A nanobody against a DUF3037 domain-containing protein from Beggiatoa

Target, DUF3037 domain-containing protein (Beggiatoa): MKKIVCQYAVVRFMPMIETEEFINIGVILLAPQQRFFGFKLVTKRVGRIRHMFGKKVRDTYRFARKAILEKELSGFKEILQKYWQENCSDIKASDFAKRQFSEFIRPRETMIRFSESKVILSEDEEKALNEIFQFYVERELK
Starting binder, a 114-residue nanobody: QVQLVESGGGLVQVGGSLRLSCVVSGSDFSKLLVGWYRQAPGKRREMVADITKRGIPNYAGSVKGRFTISRDNAKKTSYLQMNNVKPEDTGVYYCRLNTLDGYWGQGTQVTVSS

Predicted structure:
Amino acid sequence: MKKIVCQYAVVRFMPMIETEEFINIGVILLAPQQRFFGFKLVTKRVGRIRHMFGKKVRDTYRFARKAILEKELSGFKEILQKYWQENCSDIKASDFAKRQFSEFIRPRETMIRFSESKVILSEDEEKALNEIFQFYVERELK
Amino acid sequence: QVQLVESGGGLVQVGGSLRLSCVVSGSDFSKLLVGWYRQAPGKRREMVADITKRGIPNYAGSVKGRFTISRDNAKKTSYLQMNNVKPEDTGVYYCRLNTLDGYWGQGTQVTVSS
Repeated sequence: MKKIVCQYAVVRFMPMIETEEFINIGVILLAPQQRFFGFKLVTKRVGRIRHMFGKKVRDTYRFARKAILEKELSGFKEILQKYWQENCSDIKASDFAKRQFSEFIRPRETMIRFSESKVILSEDEEKALNEIFQFYVERELK
Repeated sequence: QVQLVESGGGLVQVGGSLRLSCVVSGSDFSKLLVGWYRQAPGKRREMVADITKRGIPNYAGSVKGRFTISRDNAKKTSYLQMNNVKPEDTGVYYCRLNTLDGYWGQGTQVTVSS
């Protein structure tokens, strides 16, 4: 029986604001009932970025991923983990996580963007993260 | 059908220790966060501690350092070790599986006497 509520968003790379072209590069997922936040980003097979946007943009992606995006996502995860450990109220912890997730994915004028939040039910939030990544990100890479 | 059965409650002296158990059947226990809650007479049920499927514990401030939550996935059991108990720890202790539907046990009474 699927009993875990998961929220997720697709991570998008949009290097050219004028054309609004983008590639899905990752997924982030929140399961507040399990005190879980996780993410996956494409780290290999960036050839599609080069083919779609050129070598310079691919190199910009590699830099932005390592220097900015991974740090931002890991920092967000740490903020949630600290809050969960300091605040044992189930309602407060869930509400905080949902608000922070919504703020984190809000529309931005940067090269890294997020889809709107989507909700699914799952029996395993870590498995769900992997399956959603395969569906939105790896399917596009083939 | 999911069932949670708490045990190990009883009378304990101030400063003493008690270990509660919650045996779970009819669910995929190893994949779920399990929590312990308590309710004192005339008060709302409050969270005491919970533990993720990966074994990461979380505690209410009032019990941190005194209580320890653990789990044994092979036995589908969660434990709450209560040390250095205080009068304010008196109440009915419930375990819960933290899912969309939420499943509760019937509770076990803990009474701390001076």

Where does the starting nanobody sit? Its first CDR places Leu32 against target Ile4 and Leu33 against target Gln34 and Arg35. In the second, Asp50 pairs with target Arg35, while Lys53 and Arg54 face the acidic stretch Glu123 to Glu126. The third runs along target Lys3 and Gln33, with Arg96 near target Asp90. All the structures here are modelled, and every effect on binding is a computed estimate that no experiment has tested. Each round is judged against the parent, the best design so far.

1. Does Leu32Pro/Ile56Val do anything to binding at all?
Prediction: Yes, it weakens it, by a large margin. Leu32, in CDR1, rests on target Ile4; Ile56, in CDR2, only grazes target Gln85. The variant gives no dependable bound arrangement, so its new contacts can't be read. Proline's rigidity may disturb the loop, but the two edits aren't separated. The parent stays the starting design.

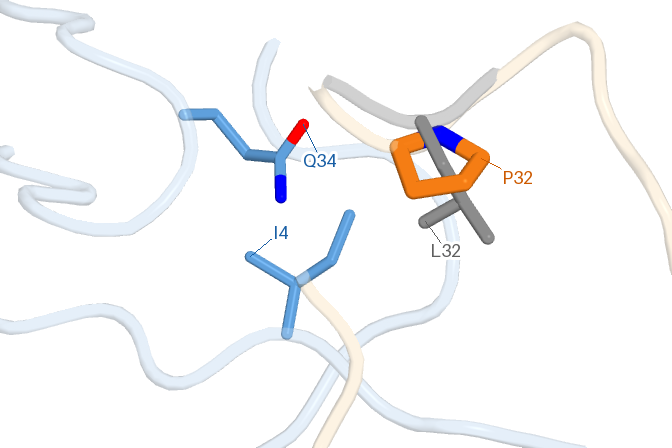
Leu32Pro laid onto the earlier design's pose, with the old side chain gray, the new one orange, and target Ile4 and Gln34 blue. Here and below, any dashes link polar atoms that lie close in one sampled model; the description keeps to bonds found in a majority of the models.

2. Classify the Leu32Asn/Asp50Arg variant as affinity-enhancing, affinity-reducing, or neutral toward the target.
Prediction: Affinity-reducing, and strongly so. The parent has Leu32 on target Ile4 and a salt bridge from Asp50, in CDR2, to target Arg35. Arg50 would set positive against positive there, a likely problem, though Asn32 also gives up a greasy contact and the blame can't be divided. The model finds no reliable placement, and the parent is unchanged.

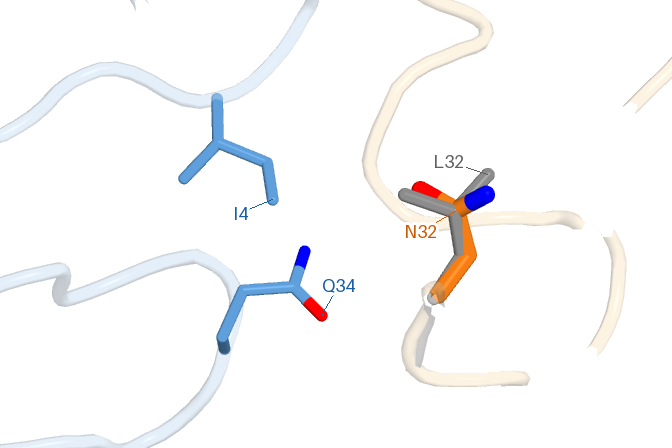
Leu32Asn laid onto the earlier design's pose, with target Ile4 and Gln34 drawn.

3. I'd be very thankful if you could tell me whether the Lys53Arg variant loses or gains affinity relative to the parent.
Prediction: It loses affinity, and heavily. Lys53, in CDR2, forms salt bridges with target Asp124 and Glu125 and lies against target Glu126. Arginine keeps the positive charge, yet the bound arrangement becomes untrustworthy. Charge alone evidently doesn't secure this position, and the contacts don't show why. The parent keeps Lys53.

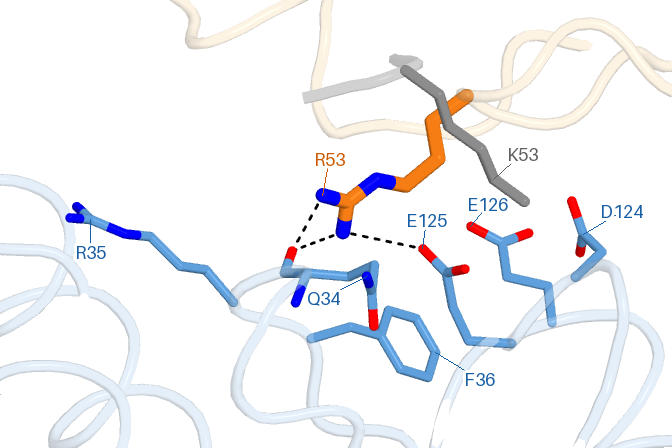
Lys53Arg, with target residues Gln34, Arg35, Phe36, Asp124, Glu125 and Glu126 drawn.

4. Would the Leu33Val/Thr52Val/Asn58Ser variant bind the target less well than the parent?
Prediction: Yes, much less well. Leu33, in CDR1, hydrogen-bonds through its backbone to target Gln34 and covers target Gln34 and Arg35. In CDR2, Asn58 touches target Arg35 and Thr52 has only marginal contact. No credible pose emerges. The smaller Val33 may cover less surface, but three edits arrive together and none can be singled out. The parent stands.

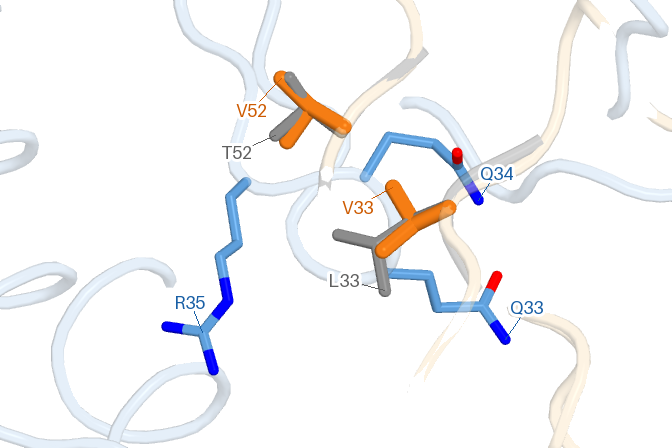
Leu33Val and Thr52Val laid onto the earlier design's pose, with target Gln33, Gln34 and Arg35 drawn.

5. I'd welcome your opinion on whether Lys53Ala pushes the affinity of the binder up or down.
Prediction: Down, by a lot. Alanine is short and uncharged, so it can't replace the salt bridges Lys53 makes to target Asp124 and Glu125; that is the likely reason for the loss. The model again fails to settle on a bound arrangement, and Lys53 remains in the parent.

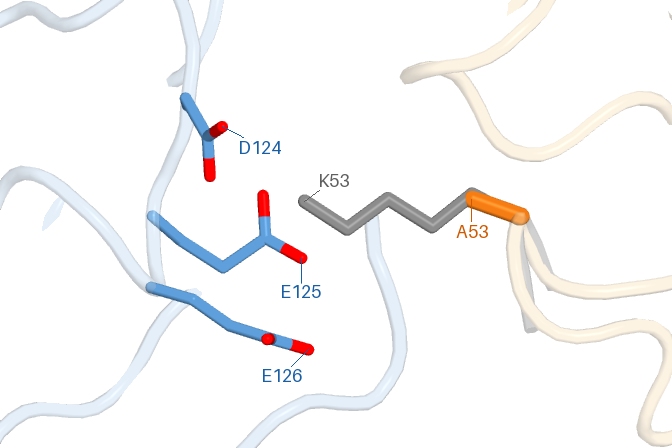
Lys53Ala laid onto the earlier design's pose, with target Asp124, Glu125 and Glu126 drawn.

6. Does Leu100Thr do anything to binding at all?
Prediction: Yes, it strengthens it, plainly. Residue 100, in CDR3, keeps its backbone-to-backbone hydrogen bond with target Lys3. Leucine's contacts with target Val5 and Leu121 disappear, and threonine rests on target Lys3 instead. Losing greasy contact wouldn't normally help, so the contacts don't really explain the gain. Thr100 enters the parent.

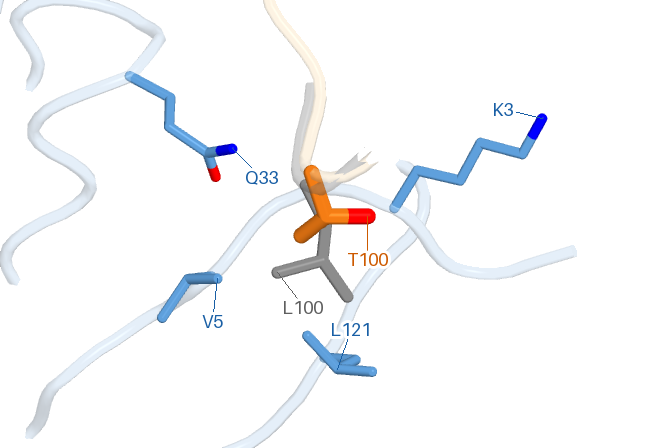
Leu100Thr, with target Lys3, Val5, Gln33 and Leu121 drawn.

7. Classify the Leu32Tyr/Asp50Glu/Arg54His variant as affinity-enhancing, affinity-reducing, or neutral toward the target.
Prediction: Neutral. Tyr32 touches target Lys3 as well as Ile4, and Glu50 keeps the salt bridge to target Arg35. His54, in CDR2, has a hydrogen bond to target Glu126 where Arg54 had a salt bridge. Lys31 gains a salt bridge to target Glu123, but Lys53 and Asn58 each lose a contact. Gains and losses may simply offset. The parent keeps Leu32, Asp50 and Arg54.

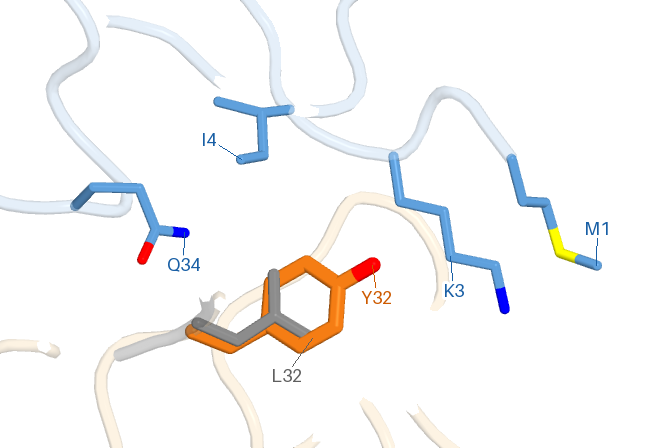
Leu32Tyr, with target Met1, Lys3, Ile4 and Gln34 drawn.

8. I'd be very thankful if you could tell me whether the Leu32Tyr variant loses or gains affinity relative to the parent.
Prediction: Neither gain nor loss. On its own, Tyr32 again reaches target Lys3 and Ile4, and salt bridges appear from Lys31 to target Glu123 and from Asp101 to target Lys3. Lys53 loses its contact with target Glu126. The large aromatic ring seems an acceptable stand-in for leucine, no more. The parent still carries Leu32.

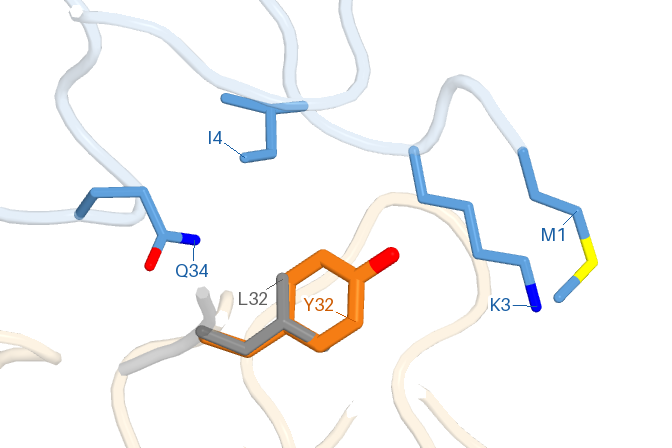
Leu32Tyr as a single edit, with target Met1, Lys3, Ile4 and Gln34 drawn.

9. Would the Arg54Glu/Thr99Arg variant bind the target less well than the parent?
Prediction: Yes, far less well. Arg54 has a salt bridge with target Glu126; Thr99, in CDR3, touches target Lys3 and bonds through its backbone to target Gln33. Both edits bring like charges together, Glu54 near Glu126 and Arg99 near Lys3, which probably hurts, though their shares are unknown. No trustworthy complex results, and the parent is kept.

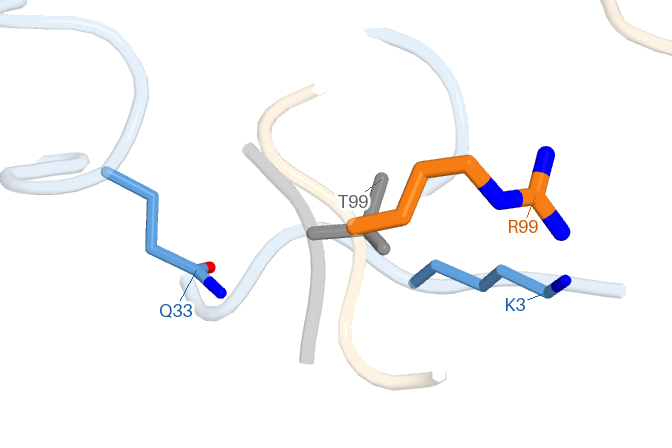
Thr99Arg laid onto the earlier design's pose, with target Lys3 and Gln33 drawn.

10. I'd welcome your opinion on whether Leu32Tyr/Asp50Glu/Arg54Tyr pushes the affinity of the binder up or down.
Prediction: Up, plainly. Tyr54 lies against target Phe36 and Glu126 and hydrogen-bonds to target Glu125, replacing Arg54's salt bridge. Tyr32 touches target Lys3 and Ile4, and Glu50 holds target Arg35. Asn58 now hydrogen-bonds to the backbone of target Trp84. Round 7 differs only in having His54, so tyrosine's larger aromatic surface probably matters, at least in this company. All three edits join the parent.

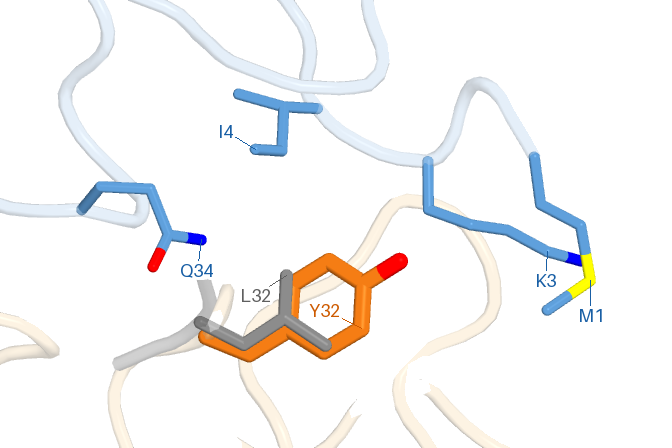
Leu32Tyr in the three-edit variant, with target Met1, Lys3, Ile4 and Gln34 drawn.

11. Does Tyr32Glu do anything to binding at all?
Prediction: Yes, it weakens it, severely. Tyr32 covers target Lys3 and Ile4. Glutamate could in principle attract Lys3, yet the model offers no dependable pose. A charged side chain is probably a poor partner for greasy Ile4. Tyr32 stays in the parent.

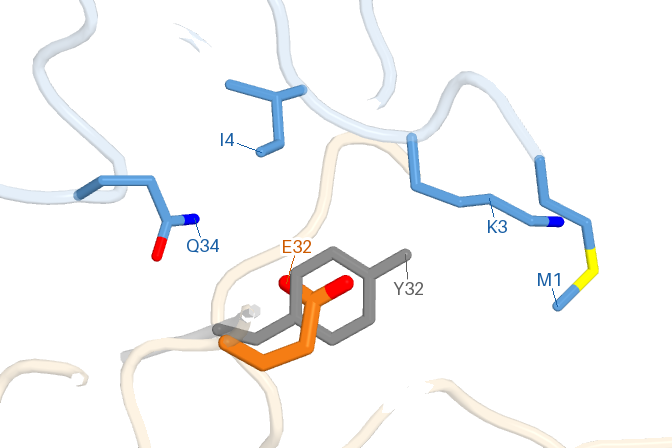
Tyr32Glu laid onto the earlier design's pose, with target Met1, Lys3, Ile4 and Gln34 drawn.

12. Classify the Asn98Lys variant as affinity-enhancing, affinity-reducing, or neutral toward the target.
Prediction: Affinity-reducing, by a wide margin. In CDR3, Asn98's side chain hydrogen-bonds to the backbone of target Gln33 and to target Asp90. Lys98 keeps the backbone hydrogen bond to target Gln34 and gains a salt bridge with Asp90, but loses its contacts with Gln33 and comes close to positively charged target Arg35. The new salt bridge probably doesn't repay those costs. The parent keeps Asn98.

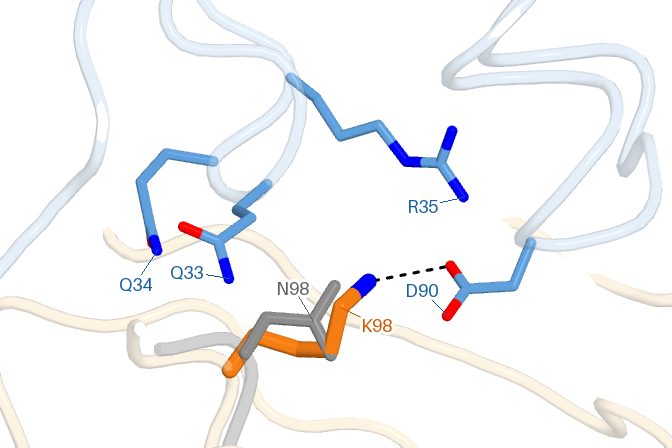
Asn98Lys, with target Gln33, Gln34, Arg35 and Asp90 drawn.

13. I'd be very thankful if you could tell me whether the Leu33Glu/Glu50Asp/Asn58Ser variant loses or gains affinity relative to the parent.
Prediction: It loses affinity, and a great deal of it. Leu33 covers target Gln34 and Arg35, Glu50 pairs with Arg35, and Asn58 bonds to the backbone of target Trp84 while touching Gln85 and Cys88. Glu33 swaps a greasy side chain for a charged one, a plausible cause, but the three edits aren't separated. No solid pose is found, and the parent is unchanged.

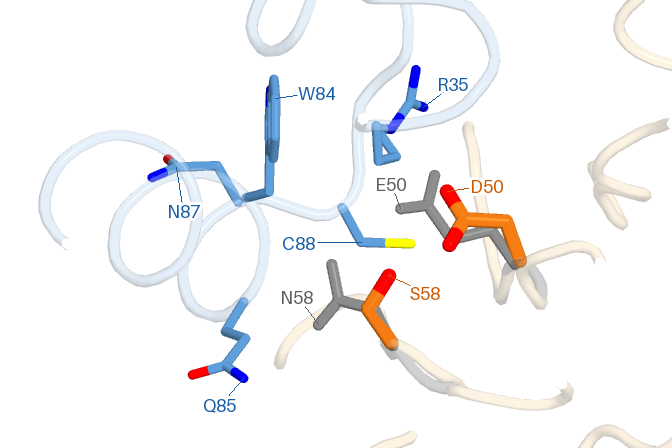
Asn58Ser and Glu50Asp laid onto the earlier design's pose, with target Arg35, Trp84, Gln85, Asn87 and Cys88 drawn.

14. Would the Lys53Ser variant bind the target less well than the parent?
Prediction: Yes, much less well. Serine is polar but uncharged, so the salt bridges from Lys53 to target Asp124 and Glu125 can't be kept, which likely accounts for the drop. The bound arrangement is lost in the model, and Lys53 stays.

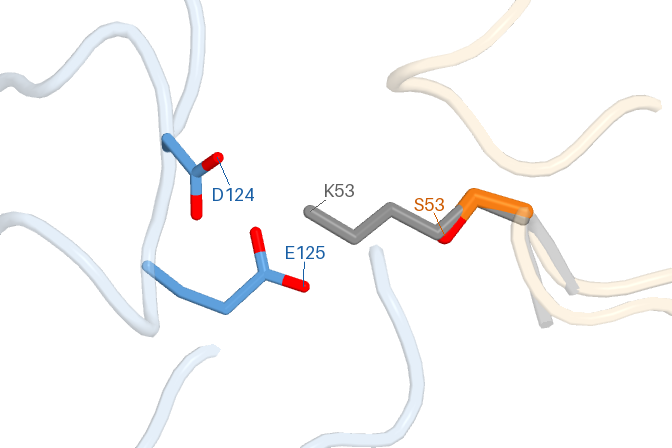
Lys53Ser laid onto the earlier design's pose, with target Asp124 and Glu125 drawn.

15. I'd welcome your opinion on whether Leu33Gln/Asp101Leu/Tyr103Val pushes the affinity of the binder up or down.
Prediction: Down, steeply. In the parent's CDR3, Asp101 forms a salt bridge with target Lys3 and Tyr103 hydrogen-bonds to it. Leu101 and Val103 can do neither, which may explain part of the loss, but Gln33 changes the Leu33 contact too. The model yields no convincing pose, and none of the edits is kept.

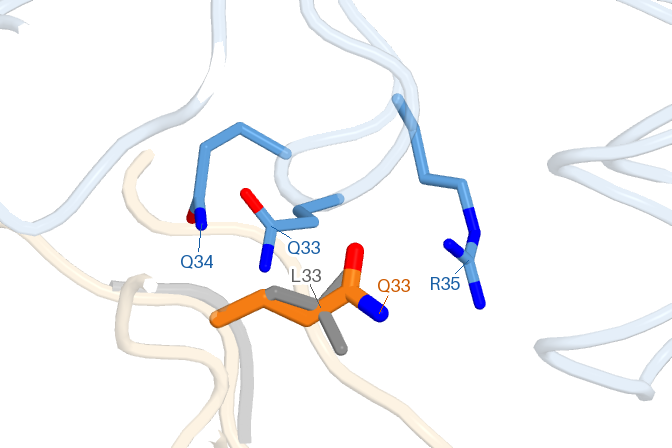
Leu33Gln laid onto the earlier design's pose, with target Gln33, Gln34 and Arg35 drawn.

16. Does Asn58Ser/Tyr103Trp do anything to binding at all?
Prediction: Yes, it strengthens it, plainly. Ser58 hydrogen-bonds to the backbone of target Trp84 and Gln85, though it gives up Asn58's contact with Cys88. Trp103 lies over target Lys3 in place of Tyr103's hydrogen bond, and Asp101 also gains contact there. Tryptophan's broad surface may help, but the edits aren't tested apart. Both join the parent.

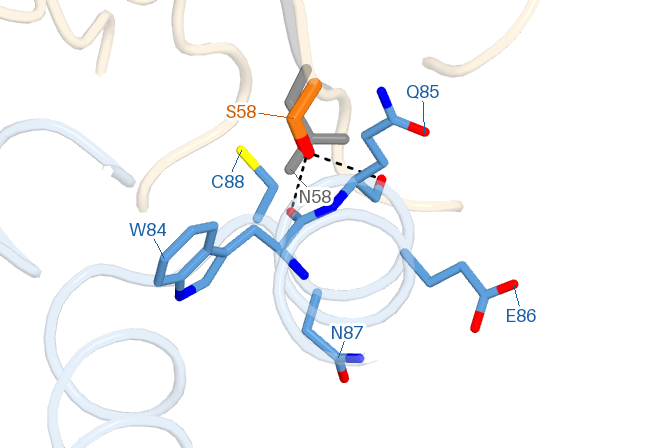
Asn58Ser, with target Trp84, Gln85, Glu86, Asn87 and Cys88 drawn.

The best design overall is the one from this last round. It carries Leu32Tyr, Asp50Glu, Arg54Tyr, Asn58Ser, Leu100Thr and Tyr103Trp, and is predicted to bind far better than the starting nanobody.

Final binder: QVQLVESGGGLVQVGGSLRLSCVVSGSDFSKYLVGWYRQAPGKRREMVAEITKYGIPSYAGSVKGRFTISRDNAKKTSYLQMNNVKPEDTGVYYCRLNTTDGWWGQGTQVTVSS

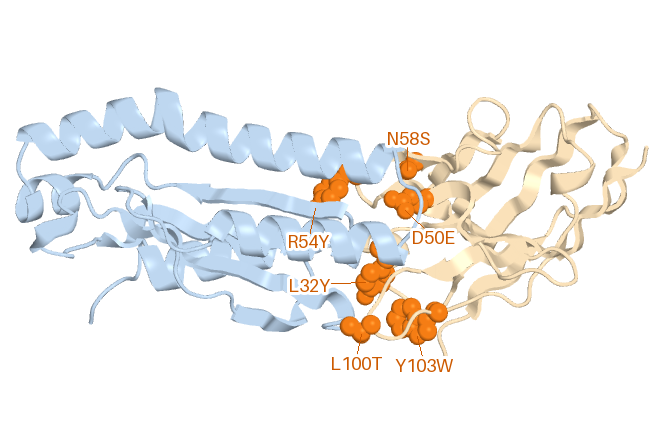
The whole final complex, target pale blue and binder pale orange, with the side chains that differ from the start as orange spheres.

What does this target want from a binder? The predictions favor lysine at 53, facing target Asp124 and Glu125: arginine, alanine and serine each fail there alone. At 32 they favor a large side chain with greasy character over target Ile4. Leucine and tyrosine serve about equally, glutamate fails alone, and proline and asparagine fail in company. Leucine at 33 looks worth keeping, though every change to it comes with others. At 50, an acid suits target Arg35.

At 54, tyrosine looks better than histidine beside target Phe36 and the acidic stretch, while glutamate is suspect. Asparagine at 98 should stay, since lysine costs much even with a salt bridge to target Asp90. Threonine is favored at 100, for reasons the contacts leave open. Around target Lys3, an acid at 101 and a broad aromatic at 103 look sensible, and added positive charge looks risky. Serine at 58 appears in both failed and improved combinations, so its own effect remains uncertain.